# Fitting a nanobody to the surface of TFB5

The surface this nanobody covers combines the edge of a β-strand, a hydrophobic patch supplied largely by neighbouring helices, and a rim of charged side chains. It belongs to general transcription and DNA repair factor IIH subunit TFB5, from Eurotiomycetidae. Nothing here comes from measurement: every structure and outcome is a computed prediction.

Target sequence: MPRAVRGVLIECDPSVKAIILKYDEERHDYIVEDLDDDRHLVIKESQLQNLKARLGKELDDKVMQPDESESE

Starting nanobody: QVQLVESVGGLVQPGDSLRLSCAASGPFSLIALVAWFRQVPGKEREFVSHINSDGRTKYADSVEGRFTISRDSAKRTVYLQMNTLAPEDTAAYYCAADILYIDDEDDDSGFDSWGQGTLVTVSS

Residues are numbered sequentially along each chain, without an antibody numbering scheme. In the text, target residues are labelled as such and all others belong to the binder. Each mutant is compared with its parent, the best design so far, which is replaced only when a mutant improves on it.

At the start, Ile99 and Leu100 of the nanobody's CDR3 loop lie on the hydrophobic patch, Tyr101 pairs its backbone with target Glu11, and Asp98 and Gly110 hold target Lys52. CDR2 makes polar contacts with target Glu11 and Arg39, while CDR1 rests against target Asp13 and Val63.

## 1. Ile102Val

Carrying Ile102Val, the binder is predicted to hold the target about as well as the parent does. Shortening this CDR3 side chain gives up packing on target Val8 and leaves only glancing contact with target Leu9, Ile10 and Leu48. New contacts may compensate: Leu30 reaches target Val16, and Asp54 forms a salt bridge with target Arg39.

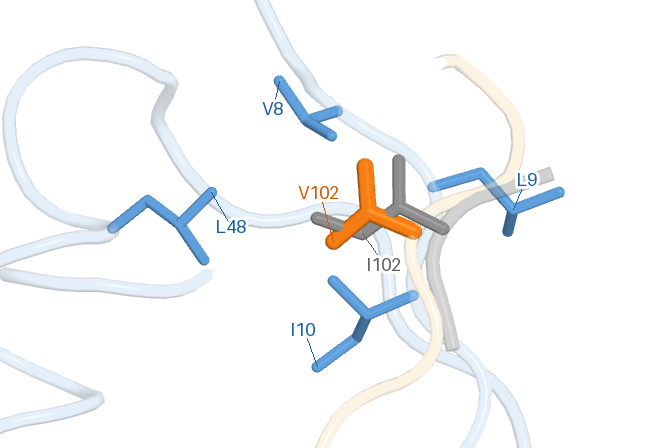
Ile102Val, with the old side chain in gray, the new one in orange, and target Val8, Leu9, Ile10 and Leu48 in blue. These views use one predicted model apiece and draw its polar contacts as dashes; the text counts only contacts that most of the models share.

## 2. Ser29Tyr, Ser53Ala, Asp98Glu

For the Ser29Tyr, Ser53Ala and Asp98Glu mutant, predicted binding deteriorates sharply, and the binder cannot be placed reliably. Alanine lacks the hydroxyl available for Ser53's hydrogen bond to target Arg39, glutamate lengthens the partner of target Lys52, and tyrosine adds bulk near target Asp13. Any of these could contribute.

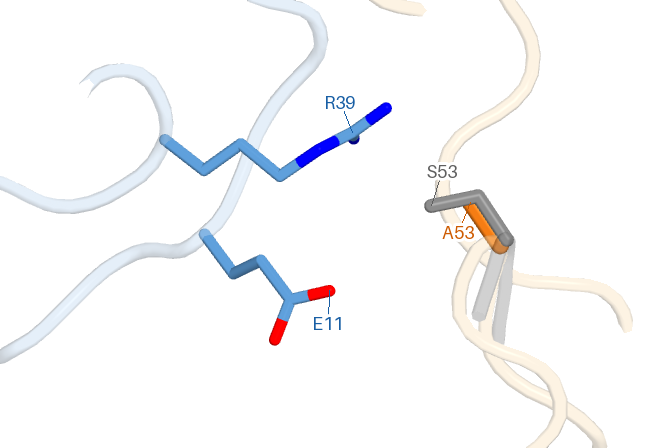
Ser53Ala laid onto the parent's pose, beside target Glu11 and Arg39.

## 3. Arg56Gly, Ile99Pro, Leu100Val, Gly110Ala

The Arg56Gly, Ile99Pro, Leu100Val and Gly110Ala mutant is expected to bind worse. Its position is uncertain, so we can reason only from the parent. Glycine cannot keep Arg56's salt bridge to target Glu11, and both CDR3 residues lying against target Leu55 change, with proline also restricting the backbone.

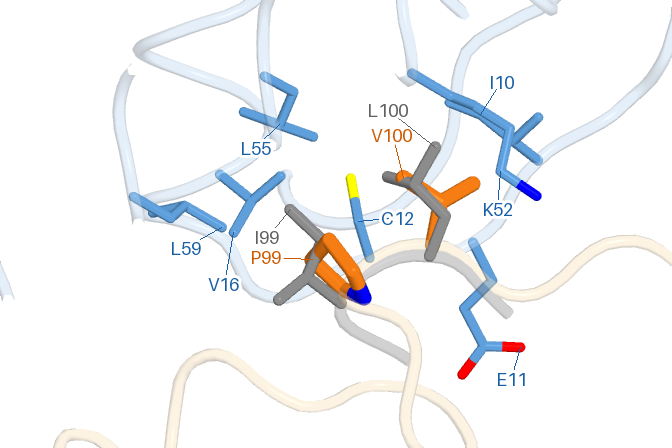
Leu100Val and Ile99Pro among target residues including Ile10, Lys52 and Leu55.

## 4. Tyr101Thr, Ile102Leu, Asp103Tyr

With Tyr101Thr, Ile102Leu and Asp103Tyr, the interaction is predicted to be disfavoured. In the parent, this stretch of CDR3 runs along the target's strand edge, meeting target Glu11, Val8 and, faintly, Leu9. Rewriting it may disturb that alignment, but there is no dependable structure to check.

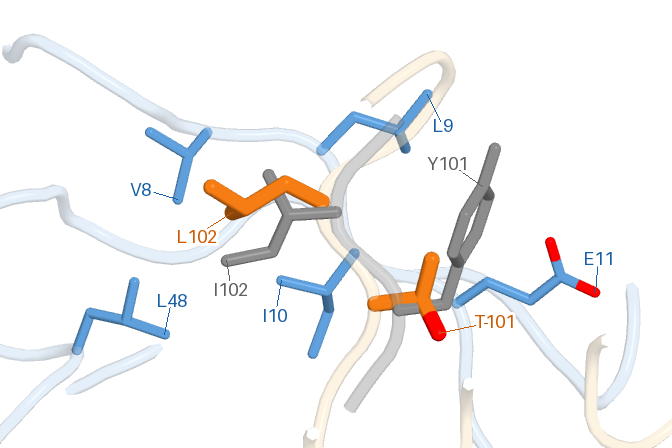
Ile102Leu and Tyr101Thr beside target Val8 to Glu11 and Leu48.

## 5. Gly26Phe, Asn52Ser, Leu100Val

Swapped into the parent, Gly26Phe, Asn52Ser and Leu100Val leave predicted binding essentially unaltered. Val100 still meets target Ile10 but no longer packs against target Lys52 or Leu55, and Ser52 loses the hydrogen bond to target Glu11. In CDR1, Phe26 adds contact with target Leu59, Asp60 and Val63, so gains and losses may cancel.

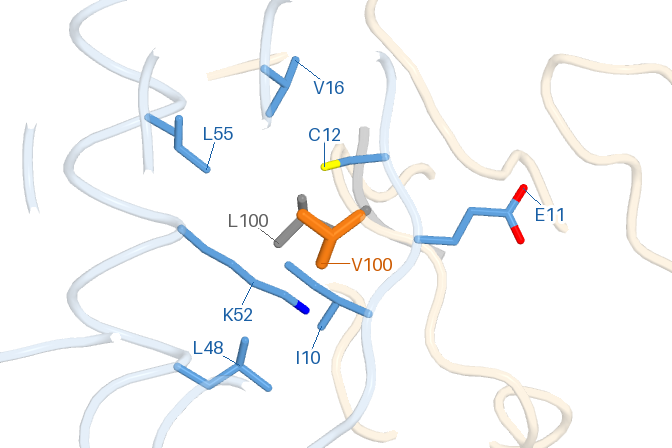
Leu100Val with surrounding target residues, including Ile10, Lys52 and Leu55.

## 6. Leu100Gln

Against the target, Leu100Gln is computed to perform worse than the parent. Leucine sits among target Ile10, Leu55 and Lys52, whose long side chain is mostly hydrocarbon. No trustworthy pose emerges for the mutant, but a polar amide is presumably costly to bury in such surroundings.

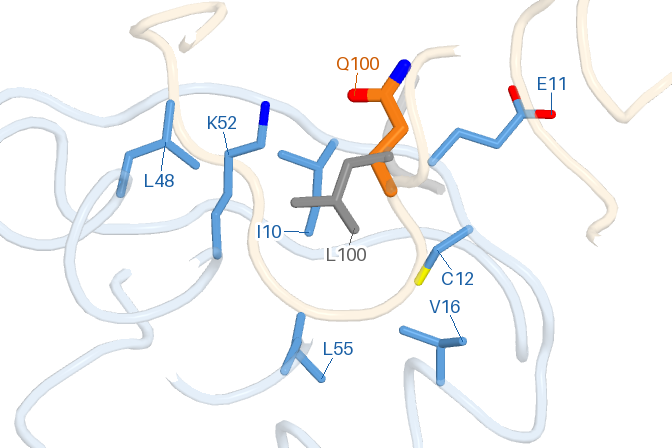
Leu100Gln laid onto the parent's pose, near target Ile10, Lys52 and Leu55.

## 7. Asp98Glu

Carrying Asp98Glu, the binder forms a weaker predicted interaction than the parent, with no well-defined placement. The charge is conserved, and the side chain grows by just one methylene. This suggests that the salt bridge to target Lys52, or the loop shape around it, depends on aspartate's shorter reach.

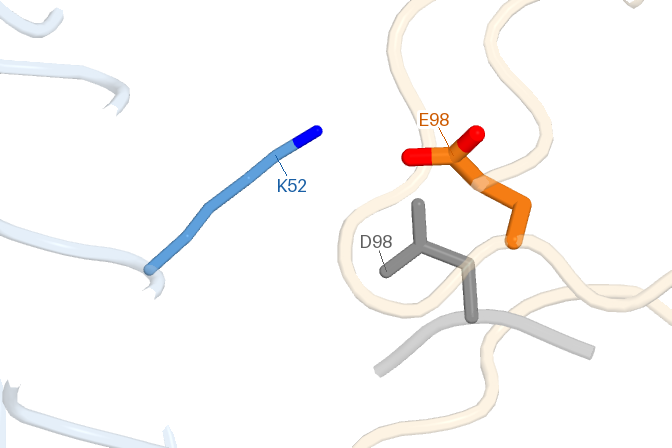
Asp98Glu beside target Lys52.

## 8. Gly26Thr, Arg56Ser, Tyr101Phe, Ile102Asp

For the Gly26Thr, Arg56Ser, Tyr101Phe and Ile102Asp mutant, modelled binding deteriorates greatly. Serine cannot replace Arg56's salt bridge to target Glu11, and aspartate puts a charge where Ile102 lay against target Val8. Both are plausible costs, though the pose is unreliable and the other substitutions cannot be cleared.

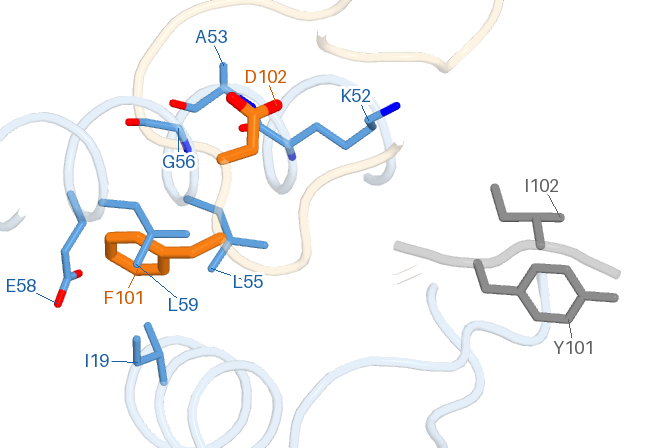
Tyr101Phe and Ile102Asp laid onto the parent's pose, with target residues including Lys52, Leu55 and Leu59.

## 9. Leu100Gly

The Leu100Gly mutant is predicted to bind far worse, and finds no convincing position on the target. Glycine removes the whole side chain that met target Ile10, Lys52 and Leu55, and it can also loosen the loop. Read alongside Leu100Gln, this points to position 100 as a hydrophobic anchor.

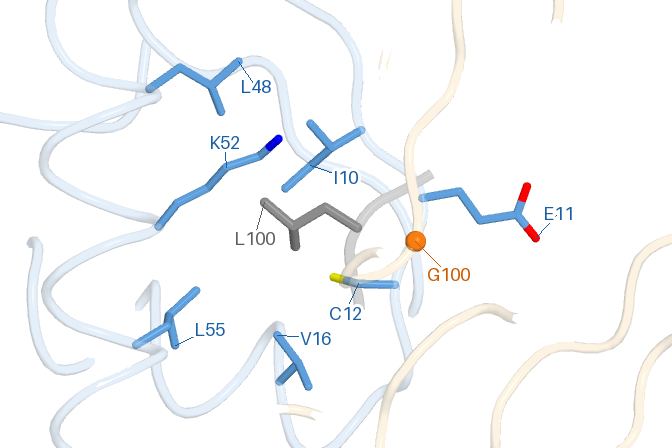
Leu100Gly facing the target patch around Ile10, Lys52 and Leu55.

## 10. Leu30Gln, Arg56Lys, Tyr101Asn

With Leu30Gln, Arg56Lys and Tyr101Asn, the interaction is expected to be largely unaffected. Residue 30 moves from target Asp13 to target Val16 and Leu59, Lys56 does not keep the salt bridge to target Glu11, and Ile102 leaves target Val8. Asn101 still lies against target Glu11 and retains the backbone hydrogen bond, which needs no aromatic ring.

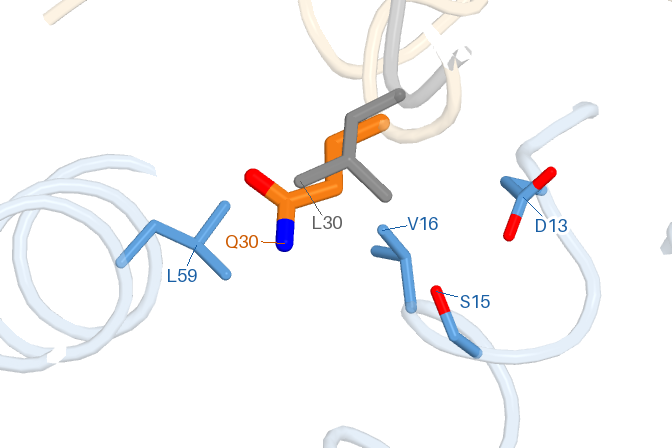
Leu30Gln with target Asp13, Ser15, Val16 and Leu59.

## 11. Gly110Gln

Swapped into the parent, Gly110Gln boosts predicted binding, and this mutant becomes the new parent. The backbone of residue 110 hydrogen-bonds to target Lys52 both before and after, so the contacts do not explain the gain. Glutamine might steady CDR3 in a suitable shape, but that is conjecture.

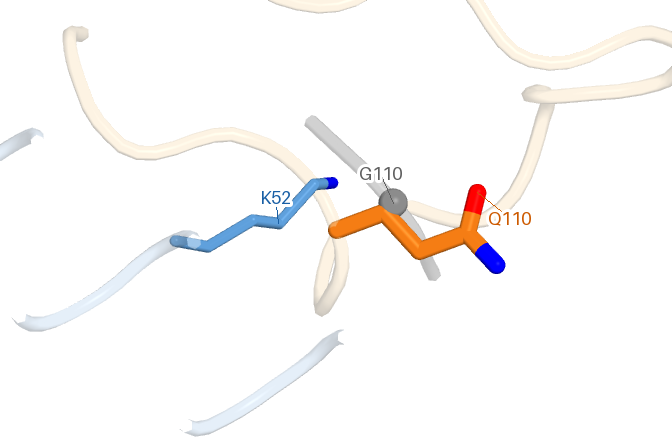
Gly110Gln beside target Lys52.

## 12. Ser29Ile, Leu30Tyr, Tyr101Gly

The Ser29Ile, Leu30Tyr and Tyr101Gly mutant is computed to perform on par with the new parent. There, Leu30 meets target Asp13 and Leu59; tyrosine adds target Val16, while residue 29 still only grazes target Asp13. Gly101 gives up packing against target Glu11, and Leu100 loses a contact this parent has with target Cys12. The backbone bond at 101 survives, and appears to matter more than the side chain.

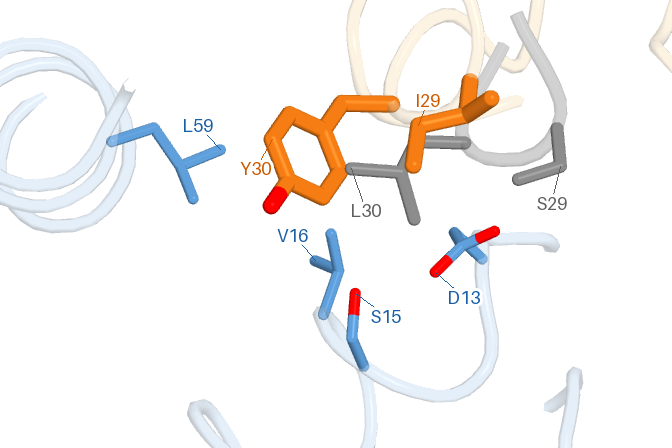
Leu30Tyr and Ser29Ile with target Asp13, Ser15, Val16 and Leu59.

## 13. Leu30Tyr

Carrying Leu30Tyr alone, the binder forms a predicted interaction that roughly matches the parent's. The ring keeps contact with target Leu59 and trades target Asp13 for Val16. This CDR1 position seems to have room for a larger side chain without rewarding it.

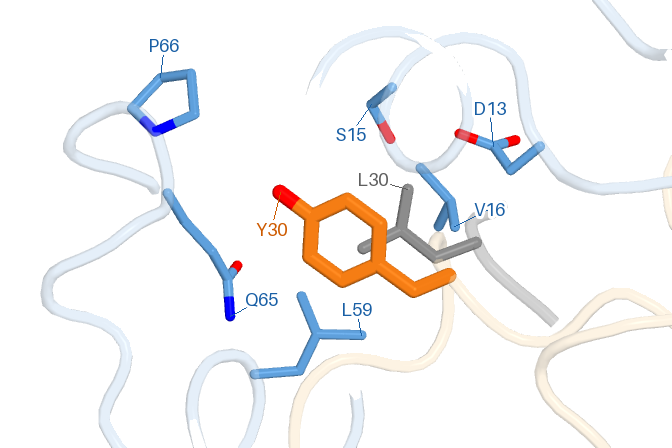
Leu30Tyr among target residues including Asp13, Val16 and Leu59.

## 14. Leu30Phe, Leu100Met, Tyr101Trp

For the Leu30Phe, Leu100Met and Tyr101Trp mutant, predicted binding persists about unchanged. Phe30 lies against target Ser15, Val16 and Leu59, and Trp101 preserves the contacts with target Glu11. Met100 keeps target Ile10 and Lys52 but loses target Cys12 and Leu55. Perhaps offsetting this, Asp103 now meets target Val8 and hydrogen-bonds to the backbone of target Leu9.

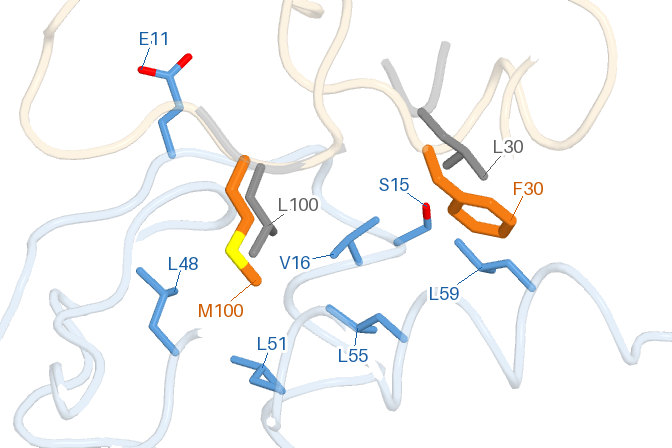
Leu100Met and Leu30Phe with target residues including Ser15, Val16, Leu55 and Leu59.

## 15. Ser53Gln, Leu100Ile, Asp103Val

The Ser53Gln, Leu100Ile and Asp103Val mutant is predicted to bind far better, and all three substitutions pass into the new parent. In CDR2, Ser53 had come to make only faint contact with target Glu11 and Arg39; the longer glutamine hydrogen-bonds to target Asp13 and Arg39. Ile100 keeps the anchor on target Ile10 and Leu55, though it no longer packs against target Cys12 or Lys52.

Where Asp103 made no lasting contact, Val103 pairs its backbone with target Leu9 and lies against target Leu9 and Ile10, while Ile102 releases target Val8. Valine and isoleucine are β-branched and favour extended backbones, which may suit this strand edge. The credit belongs to the set, since no mutant separates its members.

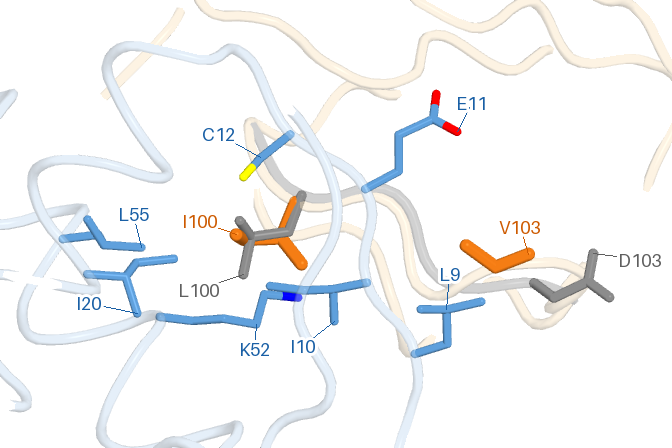
Leu100Ile and Asp103Val with target residues including Leu9, Ile10 and Leu55.

## 16. Val34Thr

With Val34Thr, the modelled interaction is essentially unaffected. Neither residue makes sustained contact with the target from this CDR1 position, and threonine closely preserves valine's shape, which probably explains the tolerance.

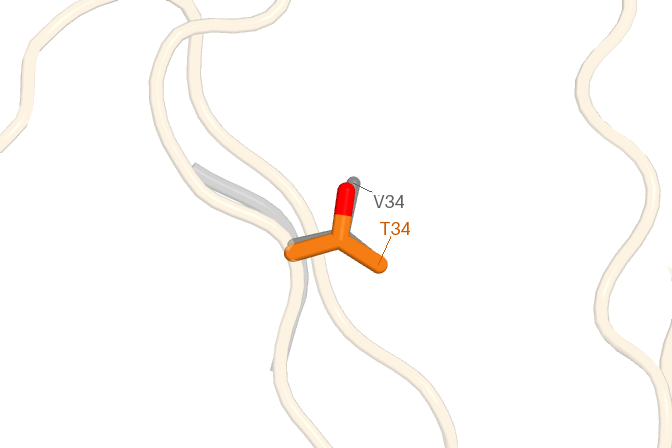
Val34Thr, with no target residue near enough to be drawn.

## 17. Ser29Ala, Asn52Ser, Asp107Ser, Phe111Tyr

Introduced together, Ser29Ala, Asn52Ser, Asp107Ser and Phe111Tyr do not appreciably alter predicted binding. Ala29 and Tyr111 merely brush target Asp13 and Lys52, respectively, and residue 107 stays unengaged. Residue 52 loses its hydrogen bond to target Glu11, and Asp54 its salt bridge to target Arg39, suggesting that neither link is essential.

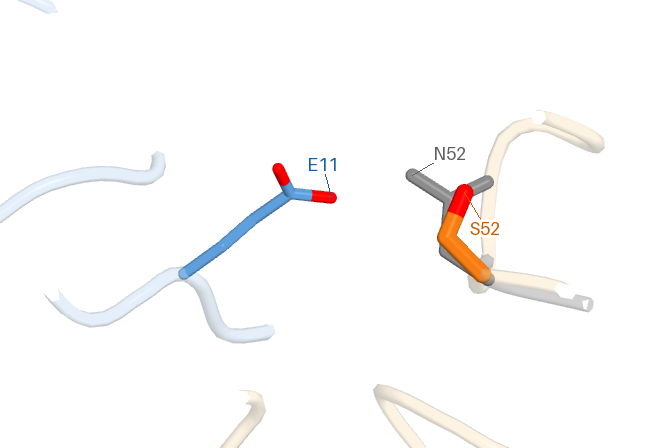
Asn52Ser beside target Glu11.

## 18. Ser29Gly, Asp54Tyr, Tyr101Phe, Gln110Phe

The Ser29Gly, Asp54Tyr, Tyr101Phe and Gln110Phe mutant is computed to perform far worse than the parent. The binder shifts on the target, putting Phe101 among target Ile10, Cys12, Leu48, Leu51, Lys52 and Leu55, and Phe110 against target Val8 and Leu48.

Gone are the backbone bonds from 101 to target Glu11 and from 110 to target Lys52. Target Arg39 gains a hydrogen bond with Tyr54 but loses its salt bridge and its bond to Gln53. The new hydrophobic contact apparently cannot repay the loss of the original alignment.

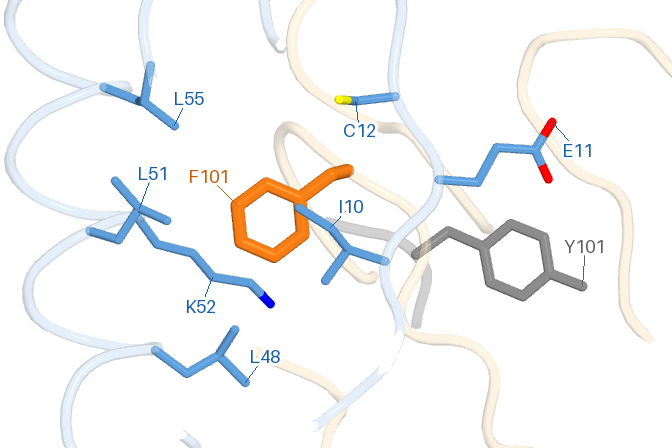
Tyr101Phe, with the parent laid onto the new pose, among target residues including Ile10, Leu48, Leu51 and Leu55.

## 19. Leu33Ile, Val34Thr, Ile99Leu, Asp106Val

Carrying Leu33Ile, Val34Thr, Ile99Leu and Asp106Val, the binder forms a stronger predicted interaction than the parent, and all four are kept. Residue 99 moves from target Leu55 to Leu59, while Ile100 gains target Leu51, spreading CDR3's packing along the helix. That is a plausible cause, as residues 33, 34 and 106 remain out of steady contact and Val34Thr alone is neutral. Indirect effects on loop shape are also possible.

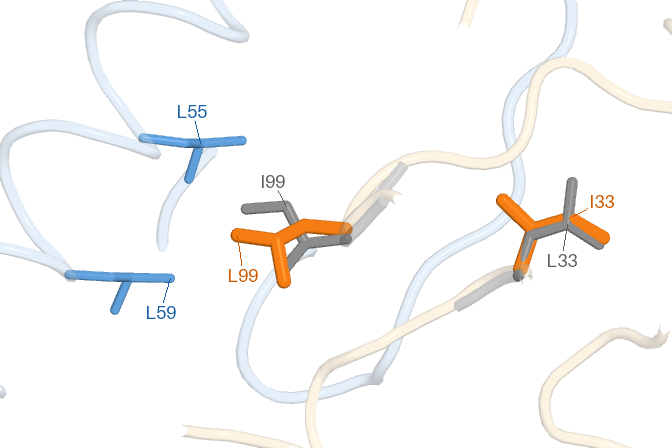
Ile99Leu and Leu33Ile with target Leu55 and Leu59.

## The resulting design

The last mutant is the best overall and is predicted to bind far better than the start. It carries Leu33Ile, Val34Thr, Ser53Gln, Ile99Leu, Leu100Ile, Asp103Val, Asp106Val and Gly110Gln, and its interface is modelled with confidence.

Final sequence: QVQLVESVGGLVQPGDSLRLSCAASGPFSLIAITAWFRQVPGKEREFVSHINQDGRTKYADSVEGRFTISRDSAKRTVYLQMNTLAPEDTAAYYCAADLIYIVDEVDDSQFDSWGQGTLVTVSS

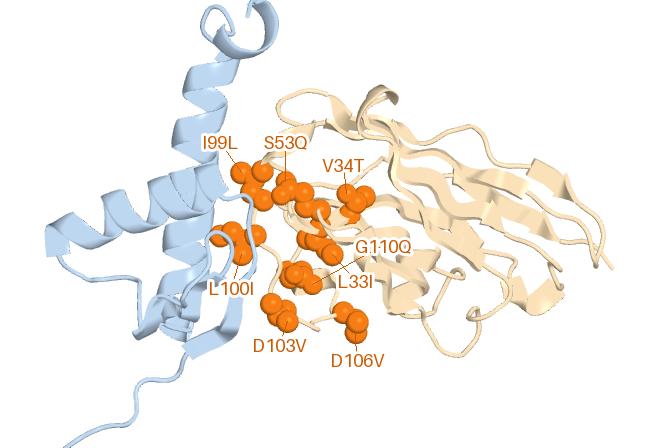
The whole final complex, with the target in pale blue, the binder in pale orange, and side chains that differ from the start as orange spheres.

## What this target wants from a binder

The predictions favour a CDR3 that covers the hydrophobic patch while pairing with the strand edge. Position 100 needs a substantial nonpolar side chain, such as isoleucine or leucine, against target Ile10 and Leu55; valine and methionine pass in some combinations. In the best design, leucine at 99 and isoleucine at 102 extend this cover to target Leu59 and Leu48. The backbones of 101 and 103 bond to target Glu11 and Leu9, with varied side chains tolerated at 101 and valine at 103 belonging to the largest gain.

Around that core, the predictions favour aspartate at 98 and glutamine at 110, which join Asp112 in holding target Lys52, and a glutamine at 53 that spans target Asp13 and Arg39. Positions 30 and 52 appear more forgiving.

They argue against glycine or a polar amide at 100, and against lengthening Asp98. Proline at 99, a charge at 102 and phenylalanine at 101 or 110 also deserve caution, though they appear only in combinations. Added hydrophobic contact seems useful only while the backbone pairing stays in place.